The target was a bacterial peptidase S26 domain-containing protein.

Target sequence: MFKVFEVSGYSLYPLLKEAERIFCIKVFSFSSLKPLDIVVFYKEPQGLMIKQIKSIDQEQYFVVGTNADSIDSRDFGTISKNEIKYKLLFKF

Starting nanobody (VHH), numbered sequentially along the chain: QVQLVESGGALVQPGGSLRLSCAASGFTFPIRIMSWYRQAPGKEREWVAAINVDRGSTSYEDSVKGRFTISRDDARNTVYLQMNSLKPEDTAVYYCARYVIRGDYAYEYWGQGTQVTVSS

Predicted structure:
């Protein structure tokens, strides 16, 4: 199961750029995730977000944006694997 | 208000043809990719076709290649799915969809769907 997202405006700049397409695959319980992976995850109340994994500790994922003022794990703490919906495989 | 609206679904006989439309409105940024999905009764929603409007490319799921053609109308933000040589296994609700990454967020836009039934 996969989805292709189009990037509009700034998002995780410069990792993602305006008009890029990202090929993303669904994350299952058996999926392998590692630092530097870019993930799409659900976080209440913000909704569906995209960030980069900085570190993983005991199945808790610390996710960050590329800007100092990004709202990410520095604000809301770690996320669990079941909150992670997709991971980026490649851009095109 | 952002909206995707599918139309053109109908009952047709096997071997027949049908043209679906997807009208997009309310978006404040250009459409670069639009996709068609379908969901048969009791099955998961599956990808059918996509058009990359700014690069002029199309892609299709294997079972529809050579029978379905995705296209668009530049002036009207409308995407079409021409379906030829229809088979009973093409029976499904057809949805158009757009997926966007913007800022910190991912957005999934779907229409309400249009029913296609292929039966004798």
């Amino acid at each position: 199961m996969f989805k292709v997202f189009e990037v509009s405006g700034y998002s995780l700049y410069p990792l993602l750029k305006e008009a890029e397409r990202i090929f993303c695959i669904k994350v299952f319980s058996f999926s392998s995730l590692k630092p530097l992976d870019i993930v799409v995850f659900y976080k209440e109340p913000q909704g569906l977000m995209i960030k980069q994994i900085k570190s993983i500790d005991q199945e808790q994922y610390f996710v960050v944006g590329t800007n100092a003022d990004s709202i990410d794990s520095r604000d809301f703490g770690t996320i669990s694997k079941n909150e992670i919906k997709y991971k980026l495989l490649f851009k095109f | 208000q952002v909206q995707l609206v599918e139309s053109g679904g109908a009952l047709v006989q096997p071997g027949g043809s049908l043209r679906l439309s997807c009208a997009a409105s309310g978006f404040t940024f250009p459409i670069r990719i639009m996709s068609w999905y379908r969901q048969a009764p009791g099955k998961e929603r599956e990808w059918v076709a996509a058009i990359n409007v700014d690069r002029g490319s199309t892609s299709y799921e294997d079972s529809v290649k050579g029978r379905f053609t995705i296209s668009r109308d530049d002036a009207r933000n409308t995407v079409y799915l021409q379906m030829n040589s229809l088979k009973p296994e093409d029976t499904a609700v057809y949805y158009c969809a757009r997926y966007v990454i913007r800022g910190d967020y991912a957005y999934e836009y779907w229409g309400q769907g249009t029913q296609v039934t292929v039966s004798s």

All structures and binding effects described here were computed predictions, not measurements.

The first candidate carried D104E in the binder's CDR3, and the modelled interface was essentially unchanged. Asp104 had formed a salt bridge with target Lys51 and a backbone hydrogen bond with target Ile50. The longer Glu104 kept both, touched target Leu12, and hydrogen-bonded to the target's Ser70 and Thr66 backbone. The extra reach brought no evident benefit, suggesting that either acid served beside the lysine. The starting design remained the parent, the best design so far and the basis for the next mutation.

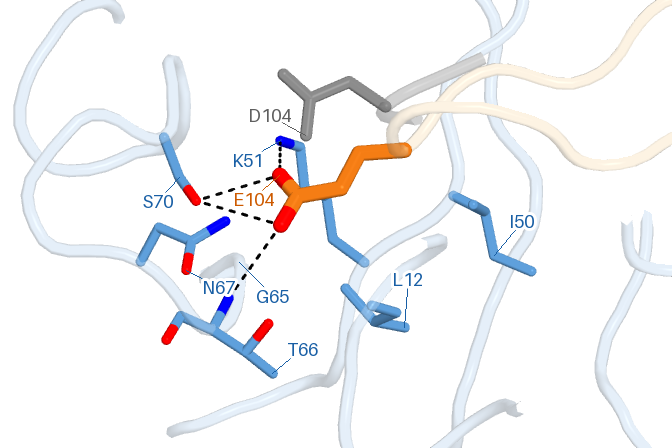
D104E near target Leu12, Ile50, Lys51, Thr66 and Ser70, with the old side chain in gray, the new one in orange and target residues in blue. Throughout, dashed lines are the polar contacts of just the one model drawn; the text goes by what most predictions agree on, which may be fewer bonds.

With V100R, also in CDR3, the modelled interface deteriorated sharply. Val100 had rested against target Glu6, whereas Arg100 hydrogen-bonded to target Ser8 and formed no salt bridge with the glutamate. Binder Arg98 already paired with that acid, so another long, positive side chain was probably a poor exchange for valine, which is compact and favors an extended backbone. The mutation was dropped.

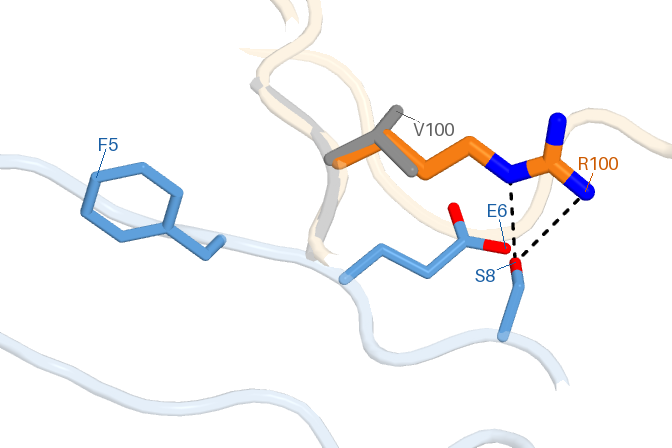
V100R with target Phe5, Glu6 and Ser8.

The CDR3 pair D104S+Y107E caused a large deterioration in the modelled interface and was discarded. The binder could not be placed reliably, leaving no new contacts to interpret. Serine could not have kept the salt bridge from Asp104 to target Lys51, and Glu107 put a charge where tyrosine had grazed target Phe5. Either mutation, or both, could have been responsible.

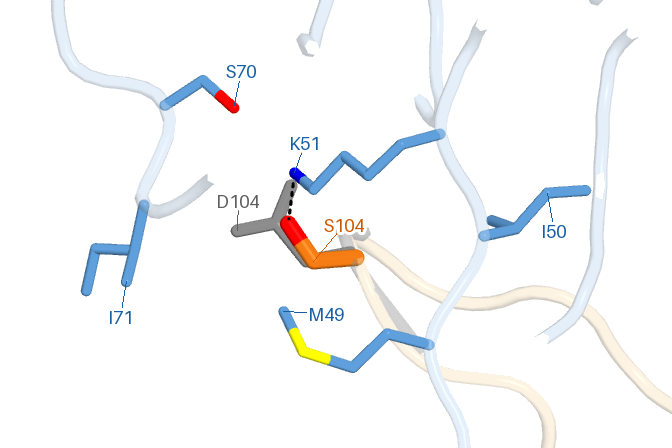
D104S with target Met49, Ile50, Lys51, Ser70 and Ile71.

Y99F, in CDR3, improved the modelled interface. Tyr99 had lain against target Lys3 and Phe5 while its backbone paired with target Glu6. Phe99 preserved these contacts and added target Val4. Elsewhere, binder Ile33 gained contact with target Val4 and Phe92, and binder Tyr37 with target Lys3, although binder Arg55 lost its packing against target Arg21. Removing the hydroxyl may have let the ring settle more comfortably on a largely nonpolar stretch of strand. This candidate became the parent.

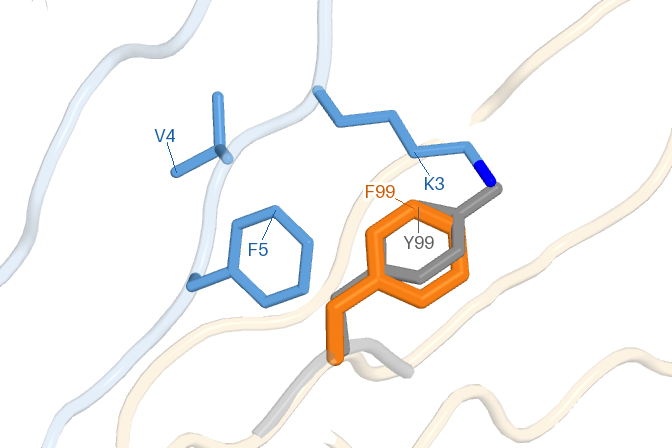
Y99F beside target Lys3, Val4 and Phe5.

When I101M+Y105Q was introduced into CDR3, the modelled interface deteriorated greatly. Met101 retained the isoleucine's backbone bonds and its contacts with target Phe5, Ile22 and Ile50, and added target Val7. Gln105 hydrogen-bonded to the backbone of target Gln46 but gave up the tyrosine's packing against target Gln46 and Met49. The salt bridge between binder Asp54 and target Arg21 also disappeared. Loss of the aromatic ring was a plausible cause, though this candidate could not separate the mutations. Neither was kept.

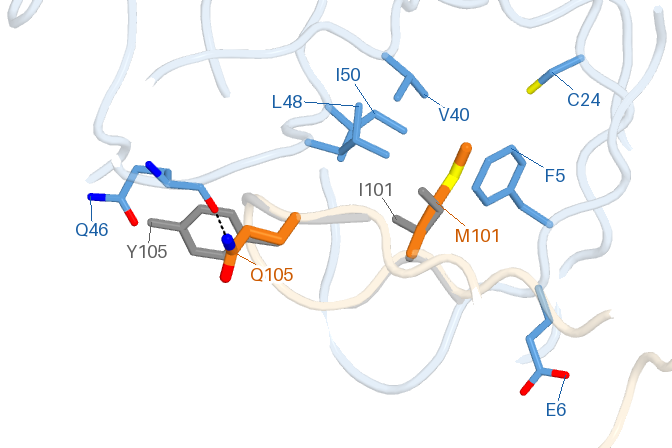
I101M+Y105Q among target Phe5, Glu6, Val40, Gln46, Leu48 and Ile50.

The next candidate had E108Y in CDR3, and its modelled interface deteriorated. Glu108 had touched target Lys3 and Leu48 and formed a salt bridge with the lysine. Tyr108 still touched both and extended to target Phe5, but the charge pair was gone. The added nonpolar contact apparently did not make up for it, and the parent kept its glutamate.

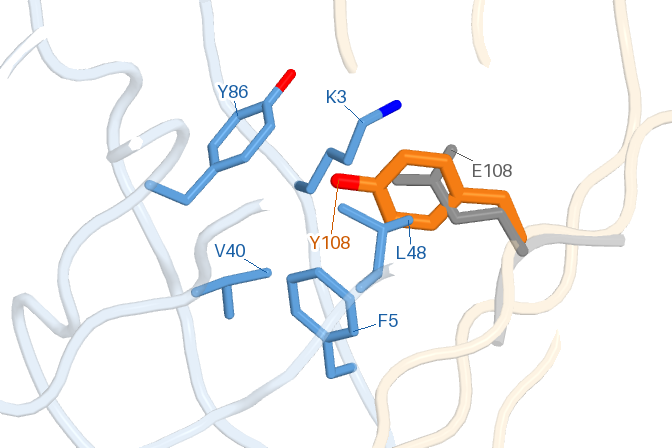
E108Y with target Lys3, Phe5, Val40, Leu48 and Tyr86.

I33Y+I101Y, spanning CDR1 and CDR3, made the modelled interface deteriorate severely. Tyr33 had the same target neighbors as Ile33 but lost the backbone hydrogen bond to target Glu6. Tyr101 kept its backbone pairing and stayed against target Ile50, while trading target Phe5 and Ile22 for Val7, Ser11, Leu12 and Leu16. Binder Tyr37 also lost contact with target Lys3 and Val4. The larger rings may have shifted how the binder sat, but neither could be blamed individually, and the parent was retained.

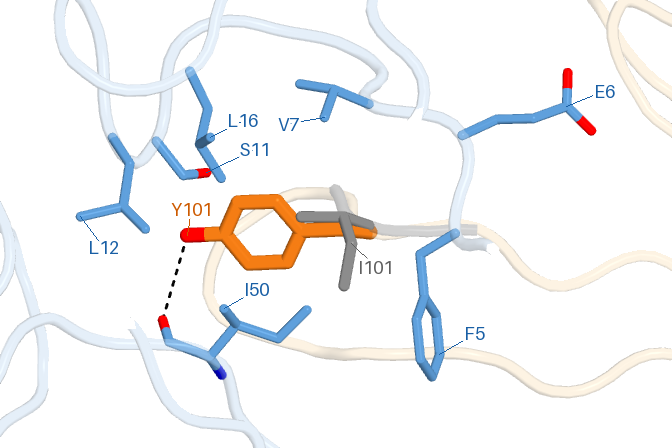
I101Y among target Phe5, Val7, Ser11, Leu12, Leu16 and Ile50.

Another candidate combined P30Y+Y105V, in CDR1 and CDR3, and the modelled interface deteriorated steeply. No dependable bound arrangement emerged. In the parent, Pro30 had only brushed target Glu6, while Tyr105 had covered target Gln46 and Met49. Replacing proline could have altered the shape of CDR1, and valine may have been too short to stand in for the ring, but these remained conjectures. Both mutations were set aside.

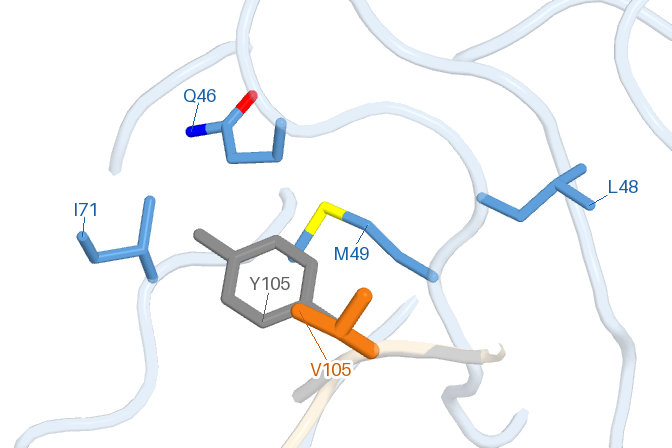
Y105V with target Gln46, Leu48, Met49 and Ile71.

After F29S in CDR1, the modelled interface improved. Phe29 and Ser29 each made only glancing contact with target Ser8, so direct contacts did not explain the gain. Binder Arg32 acquired a salt bridge with target Glu6, and binder Arg55 again lay against target Arg21. Binder Tyr37 left target Lys3 and Val4 to hydrogen-bond with the backbone of target Phe2, and binder Ile33 lost target Phe92. The smaller residue may have acted indirectly, by letting the loop adjust. This design, carrying F29S+Y99F, became the parent.

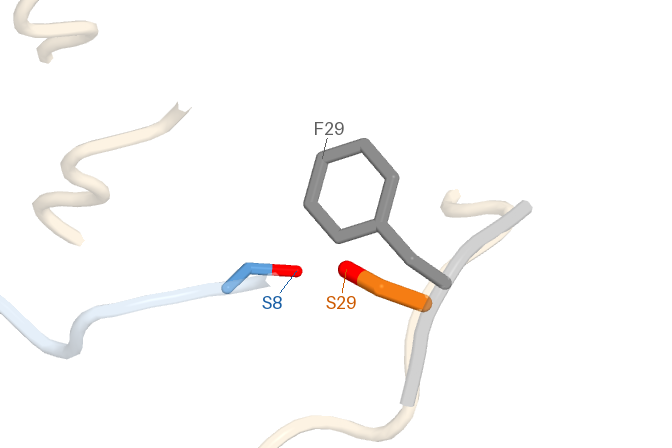
F29S near target Ser8.

R102K, in CDR3, left the modelled interface about where it was. Arg102 had skimmed target Ser8 and Tyr10, and Lys102 skimmed only the serine. Binder Val100 lost its contact with target Glu6 at no clear cost. The position seemed too lightly engaged to distinguish these positive side chains, and Arg102 stayed.

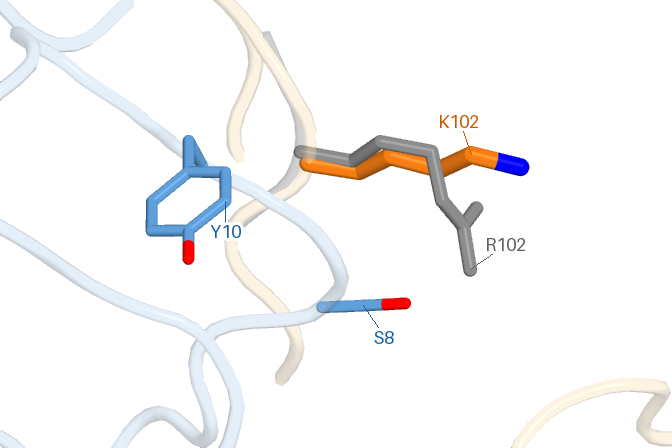
R102K beside target Ser8 and Tyr10.

With the CDR3 reversion F99Y, the modelled interface deteriorated. Both rings contacted target Lys3, Val4 and Phe5, and both residues paired with the backbone of target Glu6, so the contacts offered no explanation. One possibility was the cost of partly burying a hydroxyl without a hydrogen-bond partner. Phenylalanine had now been favored in two backgrounds and was retained.

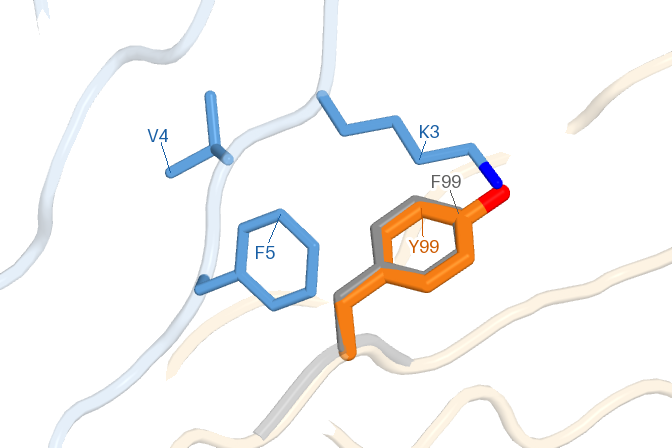
F99Y beside target Lys3, Val4 and Phe5.

I101M on its own made no appreciable difference to the modelled interface. Like Ile101, Met101 paired with the backbone of target Glu6 and Ser8 and sat against target Phe5 and Ile50, although it exchanged target Val7 for Ile22. This hydrophobic patch appeared to accept either aliphatic side chain. The result pointed to Y105Q as the likelier source of the deterioration with I101M+Y105Q, with the caveat that the parent had changed since then. Ile101 was kept.

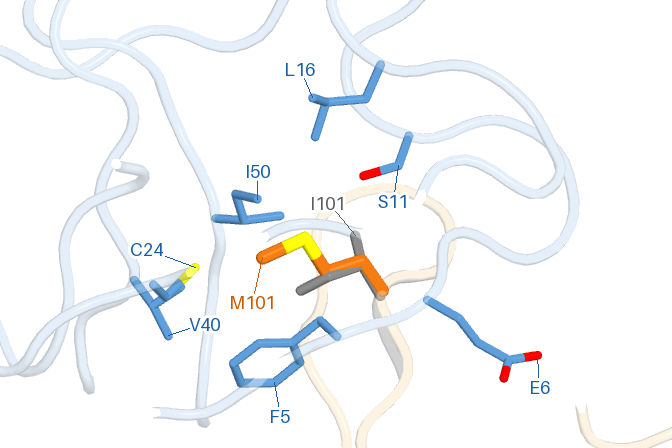
I101M among target Phe5, Glu6, Leu16, Val40 and Ile50.

The CDR1 pair S29G+R32Y improved the modelled interface. Gly29 had no persistent contact with the target. Arg32 had formed salt bridges with target Glu6 and Glu18, but had also held its positive charge close to target Arg21. Tyr32 kept the backbone hydrogen bond to target Glu6, lay across target Glu6, Glu18, Ala19 and Arg21, and hydrogen-bonded to Glu18. Binder Arg98 also gained packing against target Glu6. A neutral ring may have suited this patch of mixed charge by covering it without repulsion, although the glycine could also have contributed. Both mutations passed into the new parent.

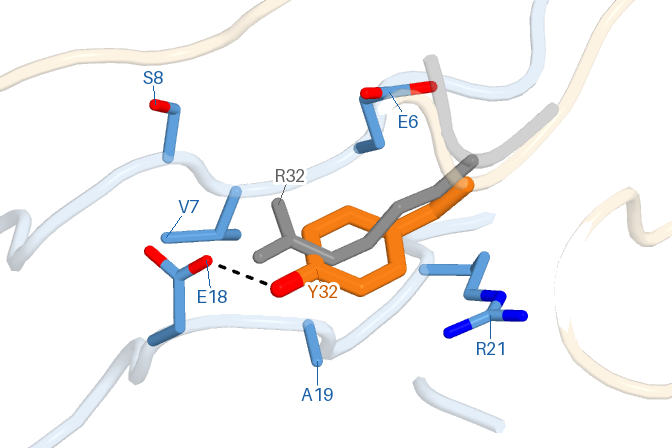
R32Y with target Glu6, Glu18, Ala19 and Arg21.

Under R55Y, in CDR2, the modelled interface held steady. Arg55 had leaned on target Arg21 despite their like charges, and Tyr55 kept that contact without the charge. Removing a potential repulsion was therefore not enough here, perhaps because nearby binder Asp54 already offset it. The parent was unchanged.

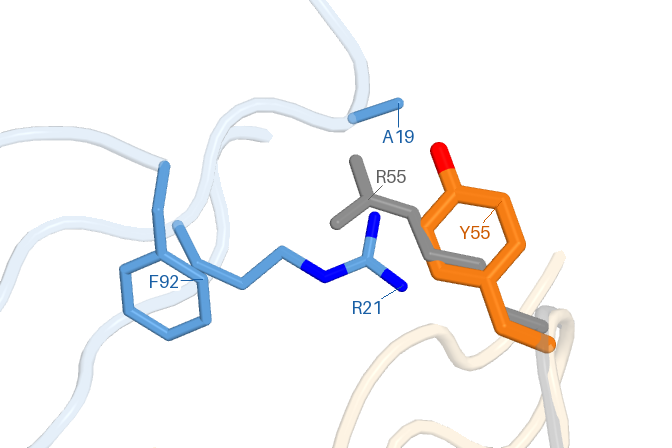
R55Y near target Ala19, Arg21 and Phe92.

G103T, in CDR3, brought a major deterioration of the modelled interface. The backbone of Gly103 had hydrogen-bonded to target Ser11 and to the backbone of target Tyr10. Thr103 kept only the bond to the serine. Contacts shifted as far away as the framework, where binder Glu44 gained a salt bridge with target Lys26. Glycine probably allowed a close approach or backbone shape that a branched residue could not match, and it was retained.

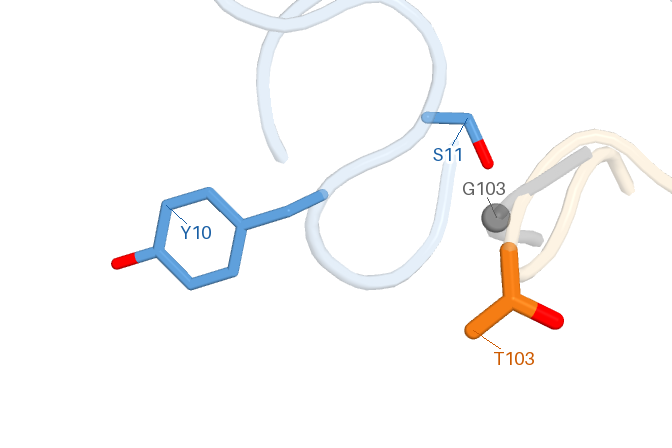
G103T beside target Tyr10 and Ser11.

With Y32K in CDR1, the modelled interface deteriorated sharply. Lys32 kept the contacts with target Glu6 and made a salt bridge with target Glu18, but lost the ring's packing against target Glu18, Ala19 and Arg21. Binder Arg98 and Arg102 also lost packing against target Glu6 and Ser8, respectively. Since Gly29 was present in both designs, this comparison showed that residue 32 mattered in itself. Broad coverage of the patch seemed more valuable than a charge pair, and Tyr32 stayed.

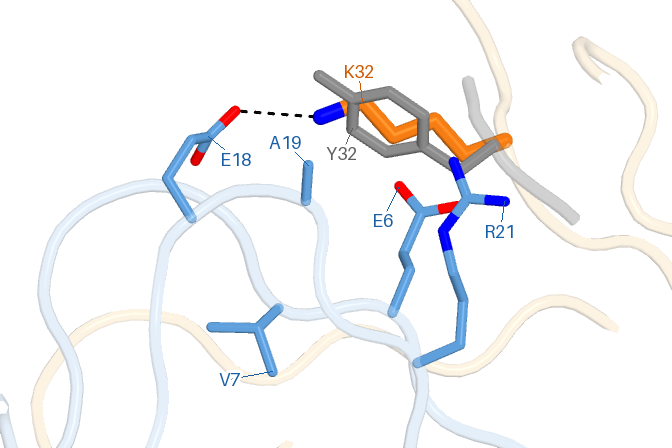
Y32K with target Glu6, Glu18, Ala19 and Arg21.

The best design overall carried F29G+R32Y+Y99F. Its modelled interface was greatly improved over that of the starting nanobody and was predicted with confidence.

Final sequence: QVQLVESGGALVQPGGSLRLSCAASGFTGPIYIMSWYRQAPGKEREWVAAINVDRGSTSYEDSVKGRFTISRDDARNTVYLQMNSLKPEDTAVYYCARFVIRGDYAYEYWGQGTQVTVSS

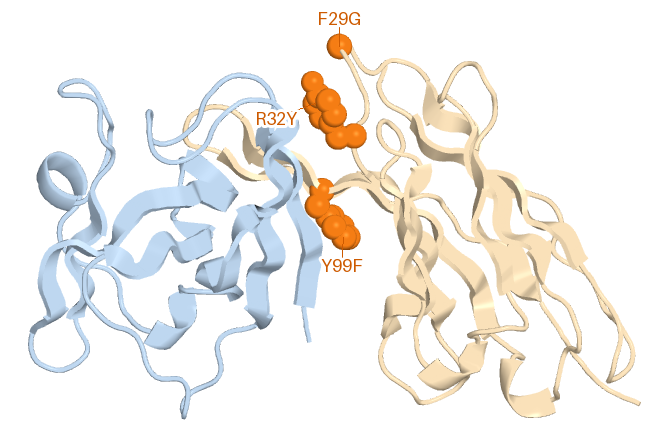
The whole final complex, with the target in pale blue, the binder in pale orange and the side chains that differ from the start as orange spheres.

Taken together, the predictions favored a binder whose CDR3 paired backbone to backbone with the target: binder residues 99, 101 and 103 with target Glu6, Ser8 and Tyr10, and binder residues 104 and 106 with target Ile50 and Leu48. Along that loop they favored phenylalanine over tyrosine at 99, compact valine over arginine at 100, an aliphatic isoleucine or methionine at 101, and glycine at 103. Acids suited the positions facing target lysines, with aspartate or glutamate at 104 for Lys51 and glutamate at 108 for Lys3. Tyrosine at 105 appeared worth keeping against target Gln46 and Met49, though it was only ever replaced alongside another mutation.

In CDR1, the predictions favored a small residue at 29 and tyrosine at 32, spread across the target's mixed charges at Glu6, Glu18 and Arg21. They argued against lysine at 32, threonine at 103, an aromatic ring in place of the acid at 108, and enlarging both 33 and 101 to tyrosine. New contacts alone were a poor guide, and the favored designs refined side-chain fit while preserving the backbone pairing and the salt bridges to target Lys3 and Lys51.